# Side-chain swaps in a minibinder against LprG

The surface this binder covered on LprG, the lipoarabinomannan carrier protein of Mycobacteroides abscessus, combined hydrophobic side chains on strands, glycine-containing loops and a charged loop. All structures and binding outcomes here were predicted by computer, and none came from an assay.

Target sequence: CSKTDKADPNLPEAATLLSESAATTKTQTSTHIVLKVTGDKPTLKLSDLTGDLTTKPAVAAKGTAKTGGLELPFVVVDGELFAQLGSAYSSMGPVKDVYDVGLILDPNKGLANLLANITGAKSEKTETIDGVDSVLVTGTMSKDALNTFTGGTTLTADIPAKAWIQKDGNHALTKISVDTSPGNTIEMSLSDWGKPVTVDKPAQ

Starting 84-residue binder: GEFERKMKKLKKYLKKDPLLKKIFLKFGEYAVKDFARKLRKNEKMKERGDDPEEVRAELYYIINDFIENMRDMYILFFKAAESQ

The two are predicted to dock like this:
């Protein structure tokens, strides 16, 4: 389409947005995450997750995840995953046996690394994500970067990706979406960057 | 054996915790419905004349996925019951 082939003089350059967003993301120690996994051949075994993540003073997280048709409150603290089945939280063992949540904000393996590995990027339009005016950037996600991020995915080819980056300010990432295969998508929205998160270990 | 012991503990825990029982039954309902939906989709592939090898490969995936999901969720419930 001809309008996607011309620079929009009011949109920031995609490569600059990605670079600045990656730099901003590397400095962040907490965020609120909304994750959605769509399709019949998902690369992750959950369908939805809403939660808060912090890396300071140590990696911790809390929220609710949907897996196997169940909606389960969870807590990650001291490297251990707890899930609430019924009236009580139960230990599910080391969180790394499921997913190393510390990777999400890891400066070399996490979201910053994903942003640094989107190529052929174009700024498409502005769009409001969770009340934040964002620029939609489209491009191609490195299979190696995404496989590193997910820990359990064996992608064999680079794939289409979309990133929504705050138009003004420090260019925080507000949403990222990748198509892992036809009909299968991982989408993550991010908000409350830098807002303090406190996670208490559940009583057993 | 060991599976029977874990099932006995789970049954006791389900009696103690009505919310857990509801969640366990919801898993069962979801698992069966999801499996049935995927099997129906596979039958439609066969009915419309898709490549028989693709139909068979997809069916194998659907069955293995169901077995893995059942195993993983029972492990989750067993861990909950063992914390009693």
């Amino acid at each position: 389409c001809s309008k996607t082939d011309k620079a929009d003089p009011n949109l920031p350059e995609a490569a600059t947005l990605l670079s600045e967003s990656a730099a901003t993301t590397k400095t962040q120690t907490s965020t609120h995450i909304v994750l959605k996994v769509t399709g019949d051949k998902p690369t992750l075994k959950l369908s939805d997750l809403t939660g808060d993540l912090t890396t300071k003073p140590a990696v911790a997280a809390k929220g609710t995840a949907k897996t196997g048709g169940l909606e389960l409150p969870f807590v990650v603290v001291d490297g251990e995953l707890f899930a609430q089945l019924g009236s009580a939280y139960s230990s599910m063992g080391p969180v790394k046996d499921v997913y190393d949540v510390g990777l999400i904000l890891d400066p070399n393996k996490g979201l910053a690394n994903l942003l640094a590995n989107i190529t052929g990027a174009k700024s498409e339009k502005t769009e409001t994500i969770d009340g934040v005016d964002s620029v939609l950037v489209t491009g191609t996600m490195s299979k190696d970067a995404l496989n590193t991020f997910t820990g359990g995915t064996t992608l064999t080819a680079d794939i289409p990706a979309k990133a929504w980056i705050q138009k003004d300010g420090n260019h925080a990432l507000t949403k990222i979406s990748v198509d892992t295969s036809p009909g299968n998508t991982i989408e993550m929205s991010l908000s409350d960057w830098g807002k303090p998160v406190t996670v208490d270990k559940p009583a057993q | 054996g060991e599976f029977e012991r874990k099932m006995k503990k789970l049954k006791k825990y389900l009696k103690k915790d009505p919310l857990l029982k509801k969640i366990f039954l919801k898993f069962g309902e979801y698992a069966v419905k999801d499996f049935a939906r995927k099997l129906r989709k596979n039958e439609k592939m066969k009915e419309r004349g898709d490549d028989p090898e693709e139909v068979r490969a997809e069916l194998y995936y659907i069955i293995n996925d169901f077995i893995e999901n059942m195993r993983d969720m029972y492990i989750l419930f067993f861990k909950a019951a063992e914390s009693q």

Binder helices 2 and 3 lay over target Leu70, Leu85 and Met92 and formed salt bridges with target Asp40, Lys41 and Lys45. The binder loop before helix 2 reached target Ser87.

Each variant was built on the running best, initially the starting design, and its swaps were kept only where stated. Residues belong to the binder unless marked as the target's.

## 1. F27V

Phe27, in helix 2, rested against target Leu70. With F27V, the binder's predicted hold on the target loosened. Valine still reached that leucine, but Phe77 lost it, and Asp17 lost its backbone hydrogen bond to target Ser87. A short, branched side chain may have changed how the helix sat.

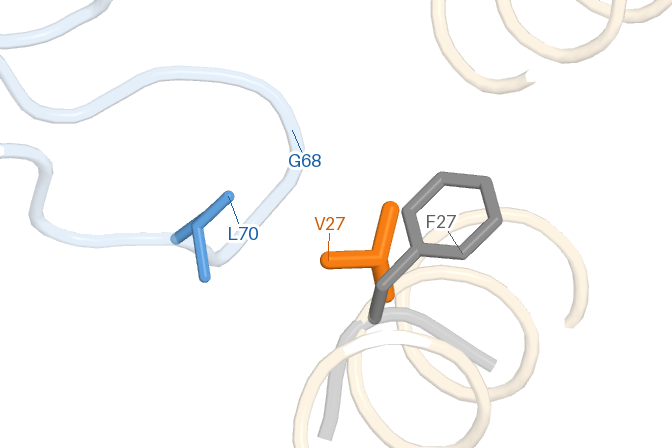
F27V beside target Gly68 and Leu70, with the old side chain gray, the new one orange and target residues blue. Each close-up shows one of several predicted models, with close polar atoms joined by dashes; only those that persist from model to model count as bonds in the text.

## 2. D17K

Asp17, in the loop, hydrogen-bonded to the backbone and side chain of target Ser87. The D17K variant's predicted affinity sank far below the running best. No reliable bound arrangement emerged. Lysine's side chain cannot accept hydrogen bonds as aspartate does, so an anchor was probably lost.

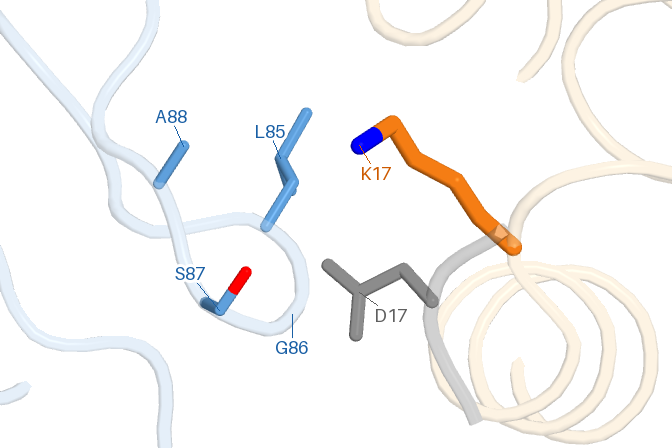
D17K beside target Leu85, Gly86, Ser87 and Ala88.

## 3. D17Q

Here a neutral amide replaced the aspartate that held target Ser87. Placed in the running best, D17Q shifted computed binding very unfavorably, again leaving the binder's placement uncertain. Glutamine can accept hydrogen bonds, which suggested that aspartate's charge or shorter reach also mattered.

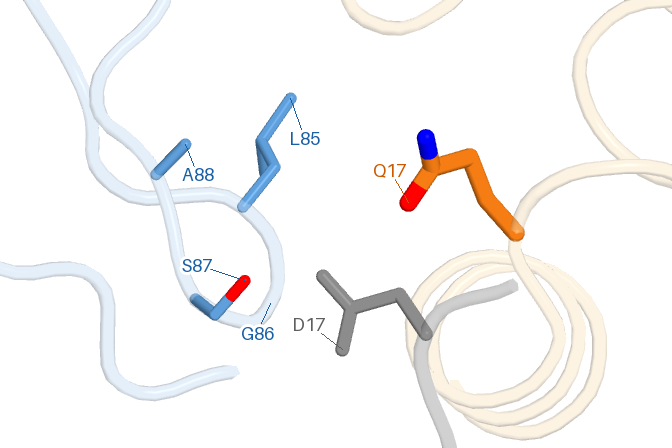
D17Q beside the target stretch from Leu85 to Ala88.

## 4. L20A and F27M

In helix 2, Leu20 touched target Leu85 and Gly86, and Phe27 touched target Leu70. With L20A and F27M, the modelled hold tightened greatly, and this became the running best.

Ala20 only grazed its old partners, while Met27 spread across target Thr67, Gly68 and Leu70. Flexible methionine may have followed the surface better, or alanine may have relieved crowding. Neither swap was tried alone, so the credit could not be divided.

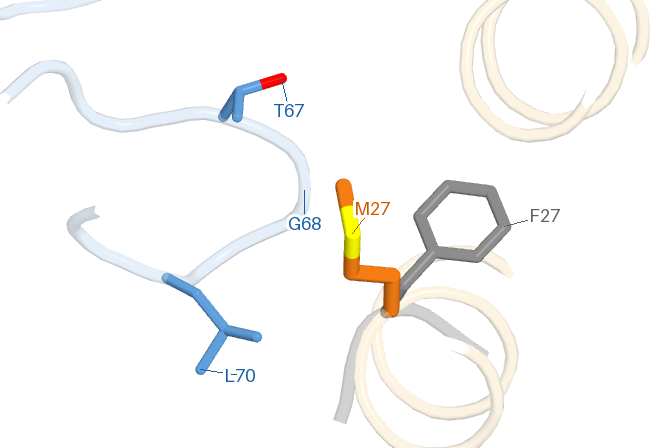
F27M beside target Thr67, Gly68 and Leu70.

## 5. M27F, Y30N and Y61F

Met27 covered target Thr67, Gly68 and Leu70, and Tyr30 lay over target Gly68 and Gly69. Tyr61, in helix 3, touched target Lys41 and hydrogen-bonded to target Asp40's backbone. This variant's predicted affinity stayed about level with the running best.

Phe27 added target Leu72, Asn30 hydrogen-bonded to target Gly68's backbone, and Phe61 lost steady contact. Gains and losses may have cancelled, and methionine did not appear indispensable.

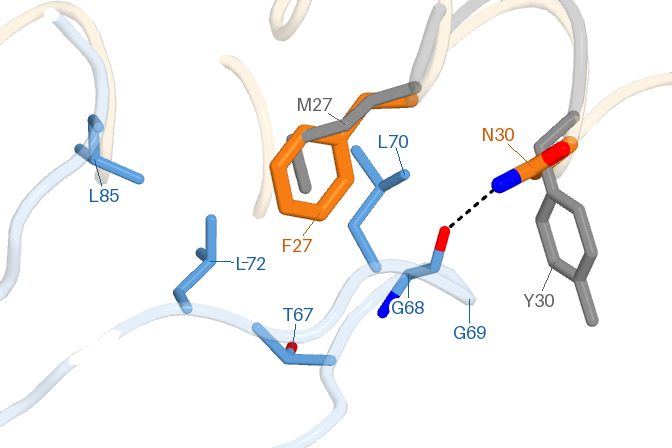
M27F and Y30N beside target Thr67, Gly68, Gly69, Leu70 and Leu72.

## 6. K41E and K79S

The binder's Lys41, in helix 2, paired with target Asp40, while Lys79, in helix 3, touched target Met92 and hydrogen-bonded to its backbone. Together, K41E and K79S left computed binding about where it was.

Glu41 had no steady partner, and Ser79 kept only the packing. Arg37 still paired with target Asp40, and Ser83 gained a backbone hydrogen bond to target Ser91, which perhaps cushioned the losses.

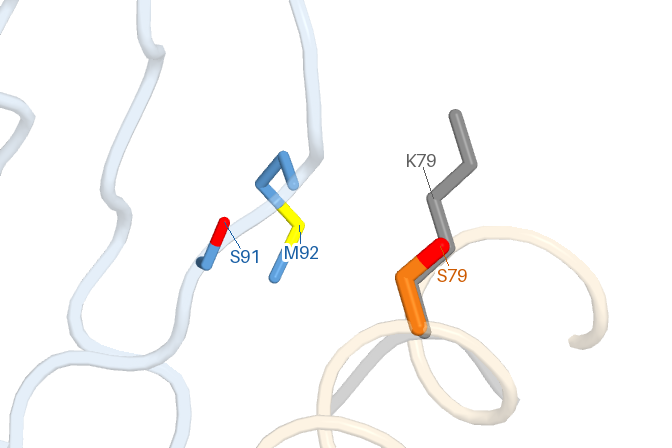
K79S beside target Ser91 and Met92.

## 7. D50G

Asp50 sat in a loop with no lasting target contact. With D50G, the predicted hold was essentially unchanged. Glycine found no partner either, and although some contacts shifted elsewhere, this position probably lay too far away to matter.

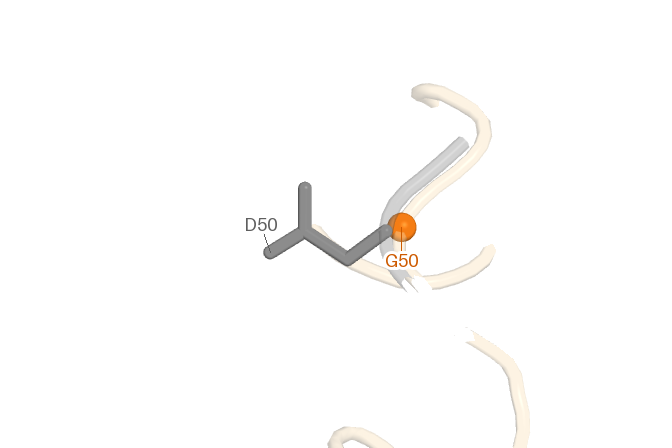
D50G, with the old binder laid onto the new pose and no target residue close enough to draw.

## 8. Y13L, Y61D and S83Q

Tyr13, in helix 1, brushed target Leu85, Gly86 and Ser90. Tyr61 met target Asp40 and Lys41, and Ser83, ending helix 3, touched target Ser90. This variant's expected affinity fell below the running best.

Leu13 lost contact, Asp61 formed a salt bridge with target Lys41, and Gln83 hydrogen-bonded to target Ser91's backbone. Glu58 lost its own bridge to that lysine, so the new acid may merely have displaced an existing partner.

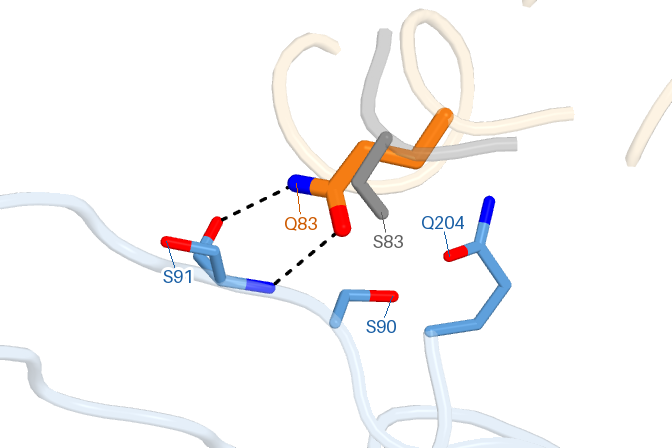
S83Q beside target Ser90, Ser91 and Gln204.

## 9. E58D, Y60I and S83D

Along helix 3, Glu58 paired with target Lys41, Tyr60 had no steady partner, and Ser83 touched target Ser90. These swaps shifted predicted binding slightly in the binder's favor, and all were carried forward.

Asp58 kept the salt bridge, Ile60 stayed off the target, and Asp83 added packing and a backbone hydrogen bond at target Ser91. Asp72 also paired with target Lys45. The added polar contacts may have helped, but no swap was isolated.

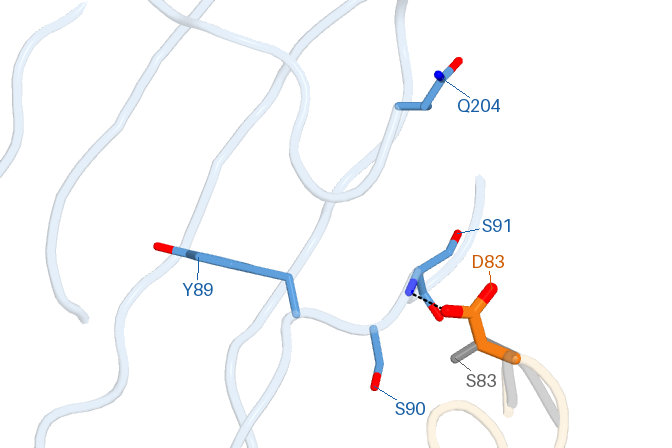
S83D beside target Tyr89, Ser90, Ser91 and Gln204.

## 10. A20F, Y30Q and D83Q

Ala20 grazed target Leu85 and Gly86, Tyr30 covered target Gly68 and Gly69, and Asp83 engaged target Ser90 and Ser91. With these swaps, the modelled hold hardly changed.

Phe20 made fuller contact, Gln30 kept only target Gly68, and Gln83 preserved aspartate's contacts. Position 20 apparently had room for a ring, which argued against a simple need for something small there.

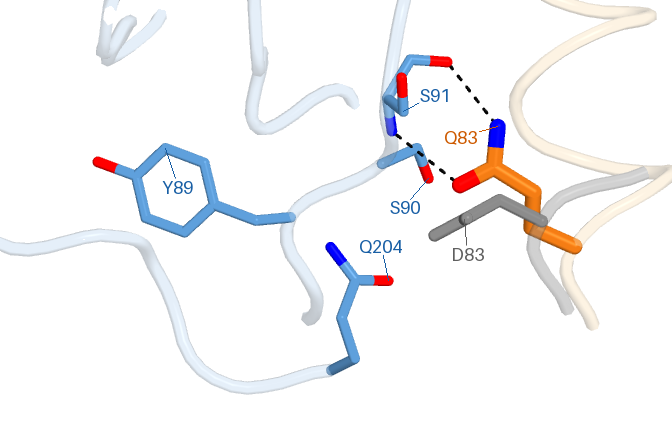
D83Q beside target Tyr89, Ser90, Ser91 and Gln204.

## 11. K41R

The binder's Lys41 formed a salt bridge with target Asp40. The K41R variant's computed affinity stayed roughly level with the running best. Arginine kept the bridge and added packing. Since glutamate had also been tolerated here, this pairing probably contributed little.

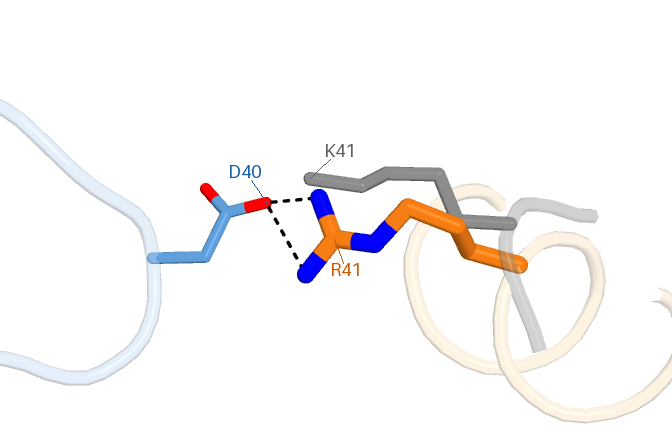
K41R beside target Asp40.

## 12. Y61F, A80V and D83S

In helix 3, Tyr61 met target Asp40 and Lys41, Ala80 skimmed target Leu85, Ser90 and Met92, and Asp83 held target Ser90 and Ser91. Placed in the running best, these swaps shifted predicted binding unfavorably.

Val80 sat more firmly against target Leu85 and Ser90, but positions 61, 79 and 83 lost their hydrogen bonds to the target backbone. The extra packing probably failed to repay those losses.

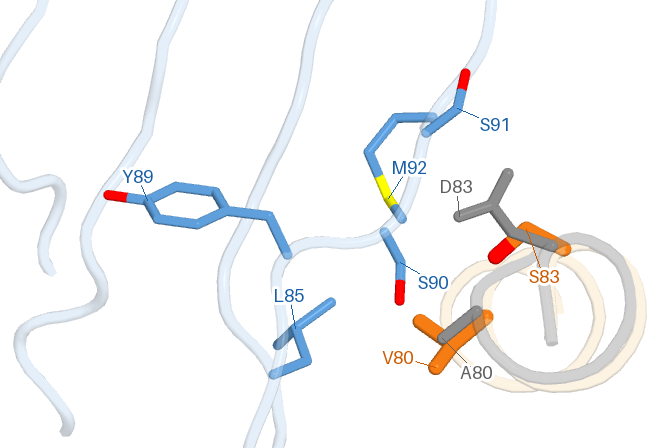
D83S and A80V beside target Leu85, Ser90, Ser91 and Met92.

## 13. A31Y

Ala31, in helix 2, made no consistent contact with the target. With A31Y, the predicted hold tightened slightly, and the swap joined the running best.

Tyr31 lay against target Gly68 and hydrogen-bonded to its backbone. Glycine leaves its backbone accessible, which likely suited a flat ring tipped with a hydroxyl. Asp34 also came close to target Asp40, and repulsion may have limited the gain.

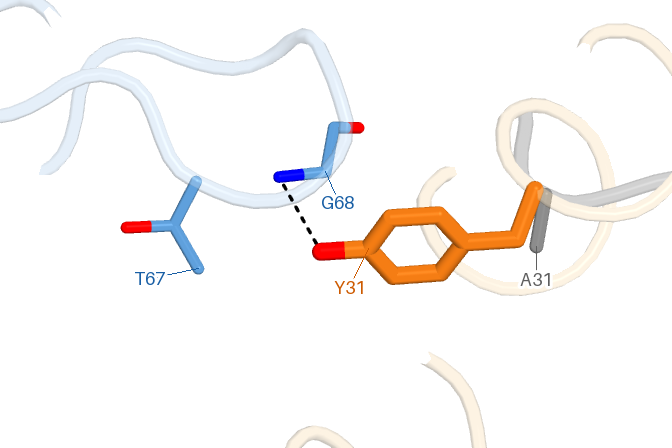
A31Y beside target Thr67 and Gly68.

## 14. K38H, Y61D and D83H

Lys38, in helix 2, leaned on target Asp40, Tyr61 on target Lys41, and Asp83 on target Ser90 and Ser91. This variant's modelled affinity dropped below the running best.

His38 scarcely reached its partner, Asp61 paired with target Lys41, and His83 kept the packing without the backbone hydrogen bond. Any of these could have contributed, though Y61D had now recurred in a setback.

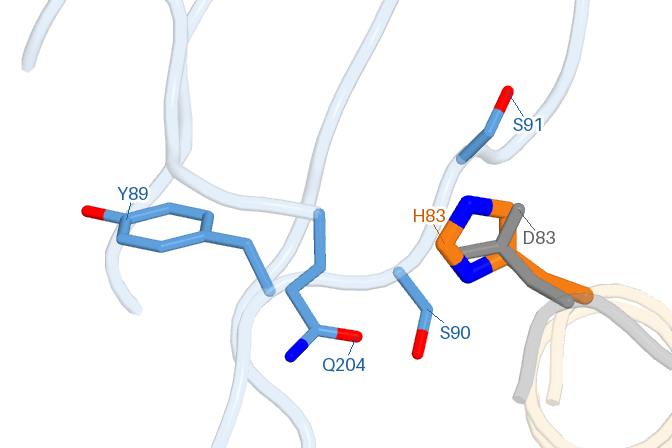
D83H beside target Tyr89, Ser90, Ser91 and Gln204.

## 15. L19F and D83F

Leu19, early in helix 2, touched target Gly86, while Asp83 touched target Ser90 and hydrogen-bonded to target Ser91. L19F and D83F left expected binding about where it was.

Phe19 added target Ser87, and Phe83 added target Gln204 while giving up the hydrogen bond. Broader packing may have made up the difference.

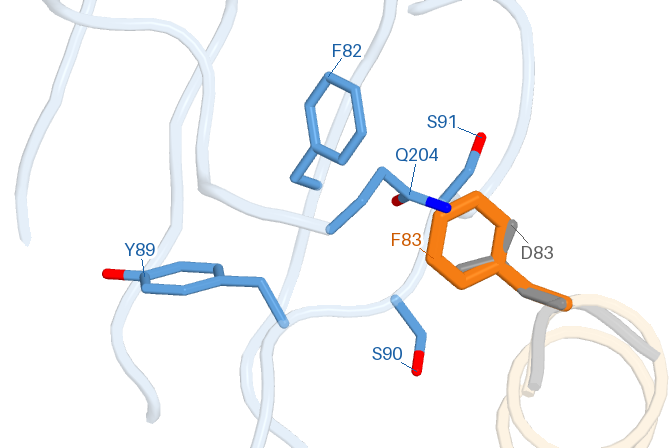
D83F beside target Phe82, Tyr89, Ser90, Ser91 and Gln204.

## 16. R37H and A80P

Arg37, in helix 2, formed a salt bridge with target Asp40, and Ala80 lightly touched target Leu85, Ser90 and Met92. With R37H and A80P, the computed hold loosened drastically.

The complex was too uncertain for its contacts to be read. Proline could have distorted helix 3, and the shorter, mostly neutral histidine could have lost the bridge. Either might have been enough.

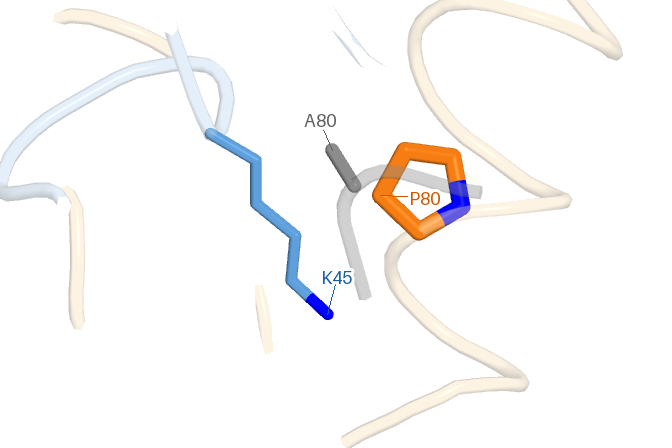
A80P with target Lys45, the old binder laid onto the new pose.

## 17. D17Q and M27S

Asp17 touched target Gly86 and hydrogen-bonded to target Ser87, while Met27 covered target Thr67, Gly68 and Leu72. This variant's predicted affinity sank far below the running best.

Gln17 had no steady partner, and Ser27 touched target Leu70 and hydrogen-bonded to target Gly68's backbone. D17Q alone had been very damaging earlier and probably was again, leaving serine's share unclear.

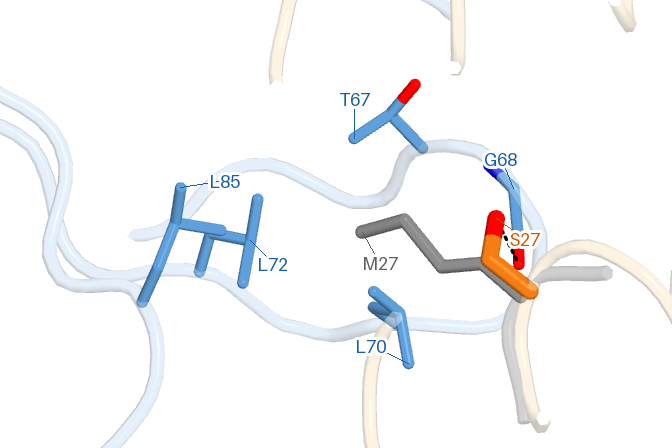
M27S beside target Thr67, Gly68, Leu70, Leu72 and Leu85.

## The overall best design

Variant 13 ranked highest, with predicted binding far better than the start and a confidently modelled interface. It carried L20A, F27M, A31Y, E58D, Y60I and S83D.

Final sequence: GEFERKMKKLKKYLKKDPLAKKIFLKMGEYYVKDFARKLRKNEKMKERGDDPEEVRADLIYIINDFIENMRDMYILFFKAAEDQ

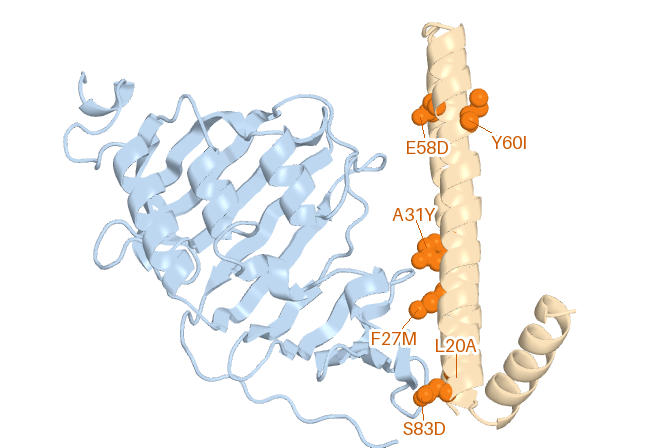
The whole final complex, with the target pale blue, the binder pale orange and side chains that differ from the start as orange spheres.

## What this target wanted from a binder

The predictions most clearly favored aspartate at position 17, hydrogen-bonded to target Ser87. They also favored a large hydrophobic side chain at 27, either methionine or phenylalanine, over the target stretch from Thr67 to Leu72. Tyrosine at 31 gave a small gain against target Gly68. Ile23, Leu76 and Phe77 covered the target's hydrophobic residues but were never varied.

At the charged loop, the best design set Arg37 against target Asp40, Asp58 and Tyr61 against target Lys41, and Glu68 against target Lys45. Aspartate at 83 reached target Ser91's backbone, although glutamine and phenylalanine were tolerated there alongside other swaps. Binder positions 19, 20, 30, 41, 50 and 79 also looked permissive, mostly on the evidence of combined swaps.

The predictions argued against lysine or glutamine at 17 and valine at 27. Less certainly, because these never came alone, they disfavored aspartate at 61 and the combination of histidine at 37 with proline at 80.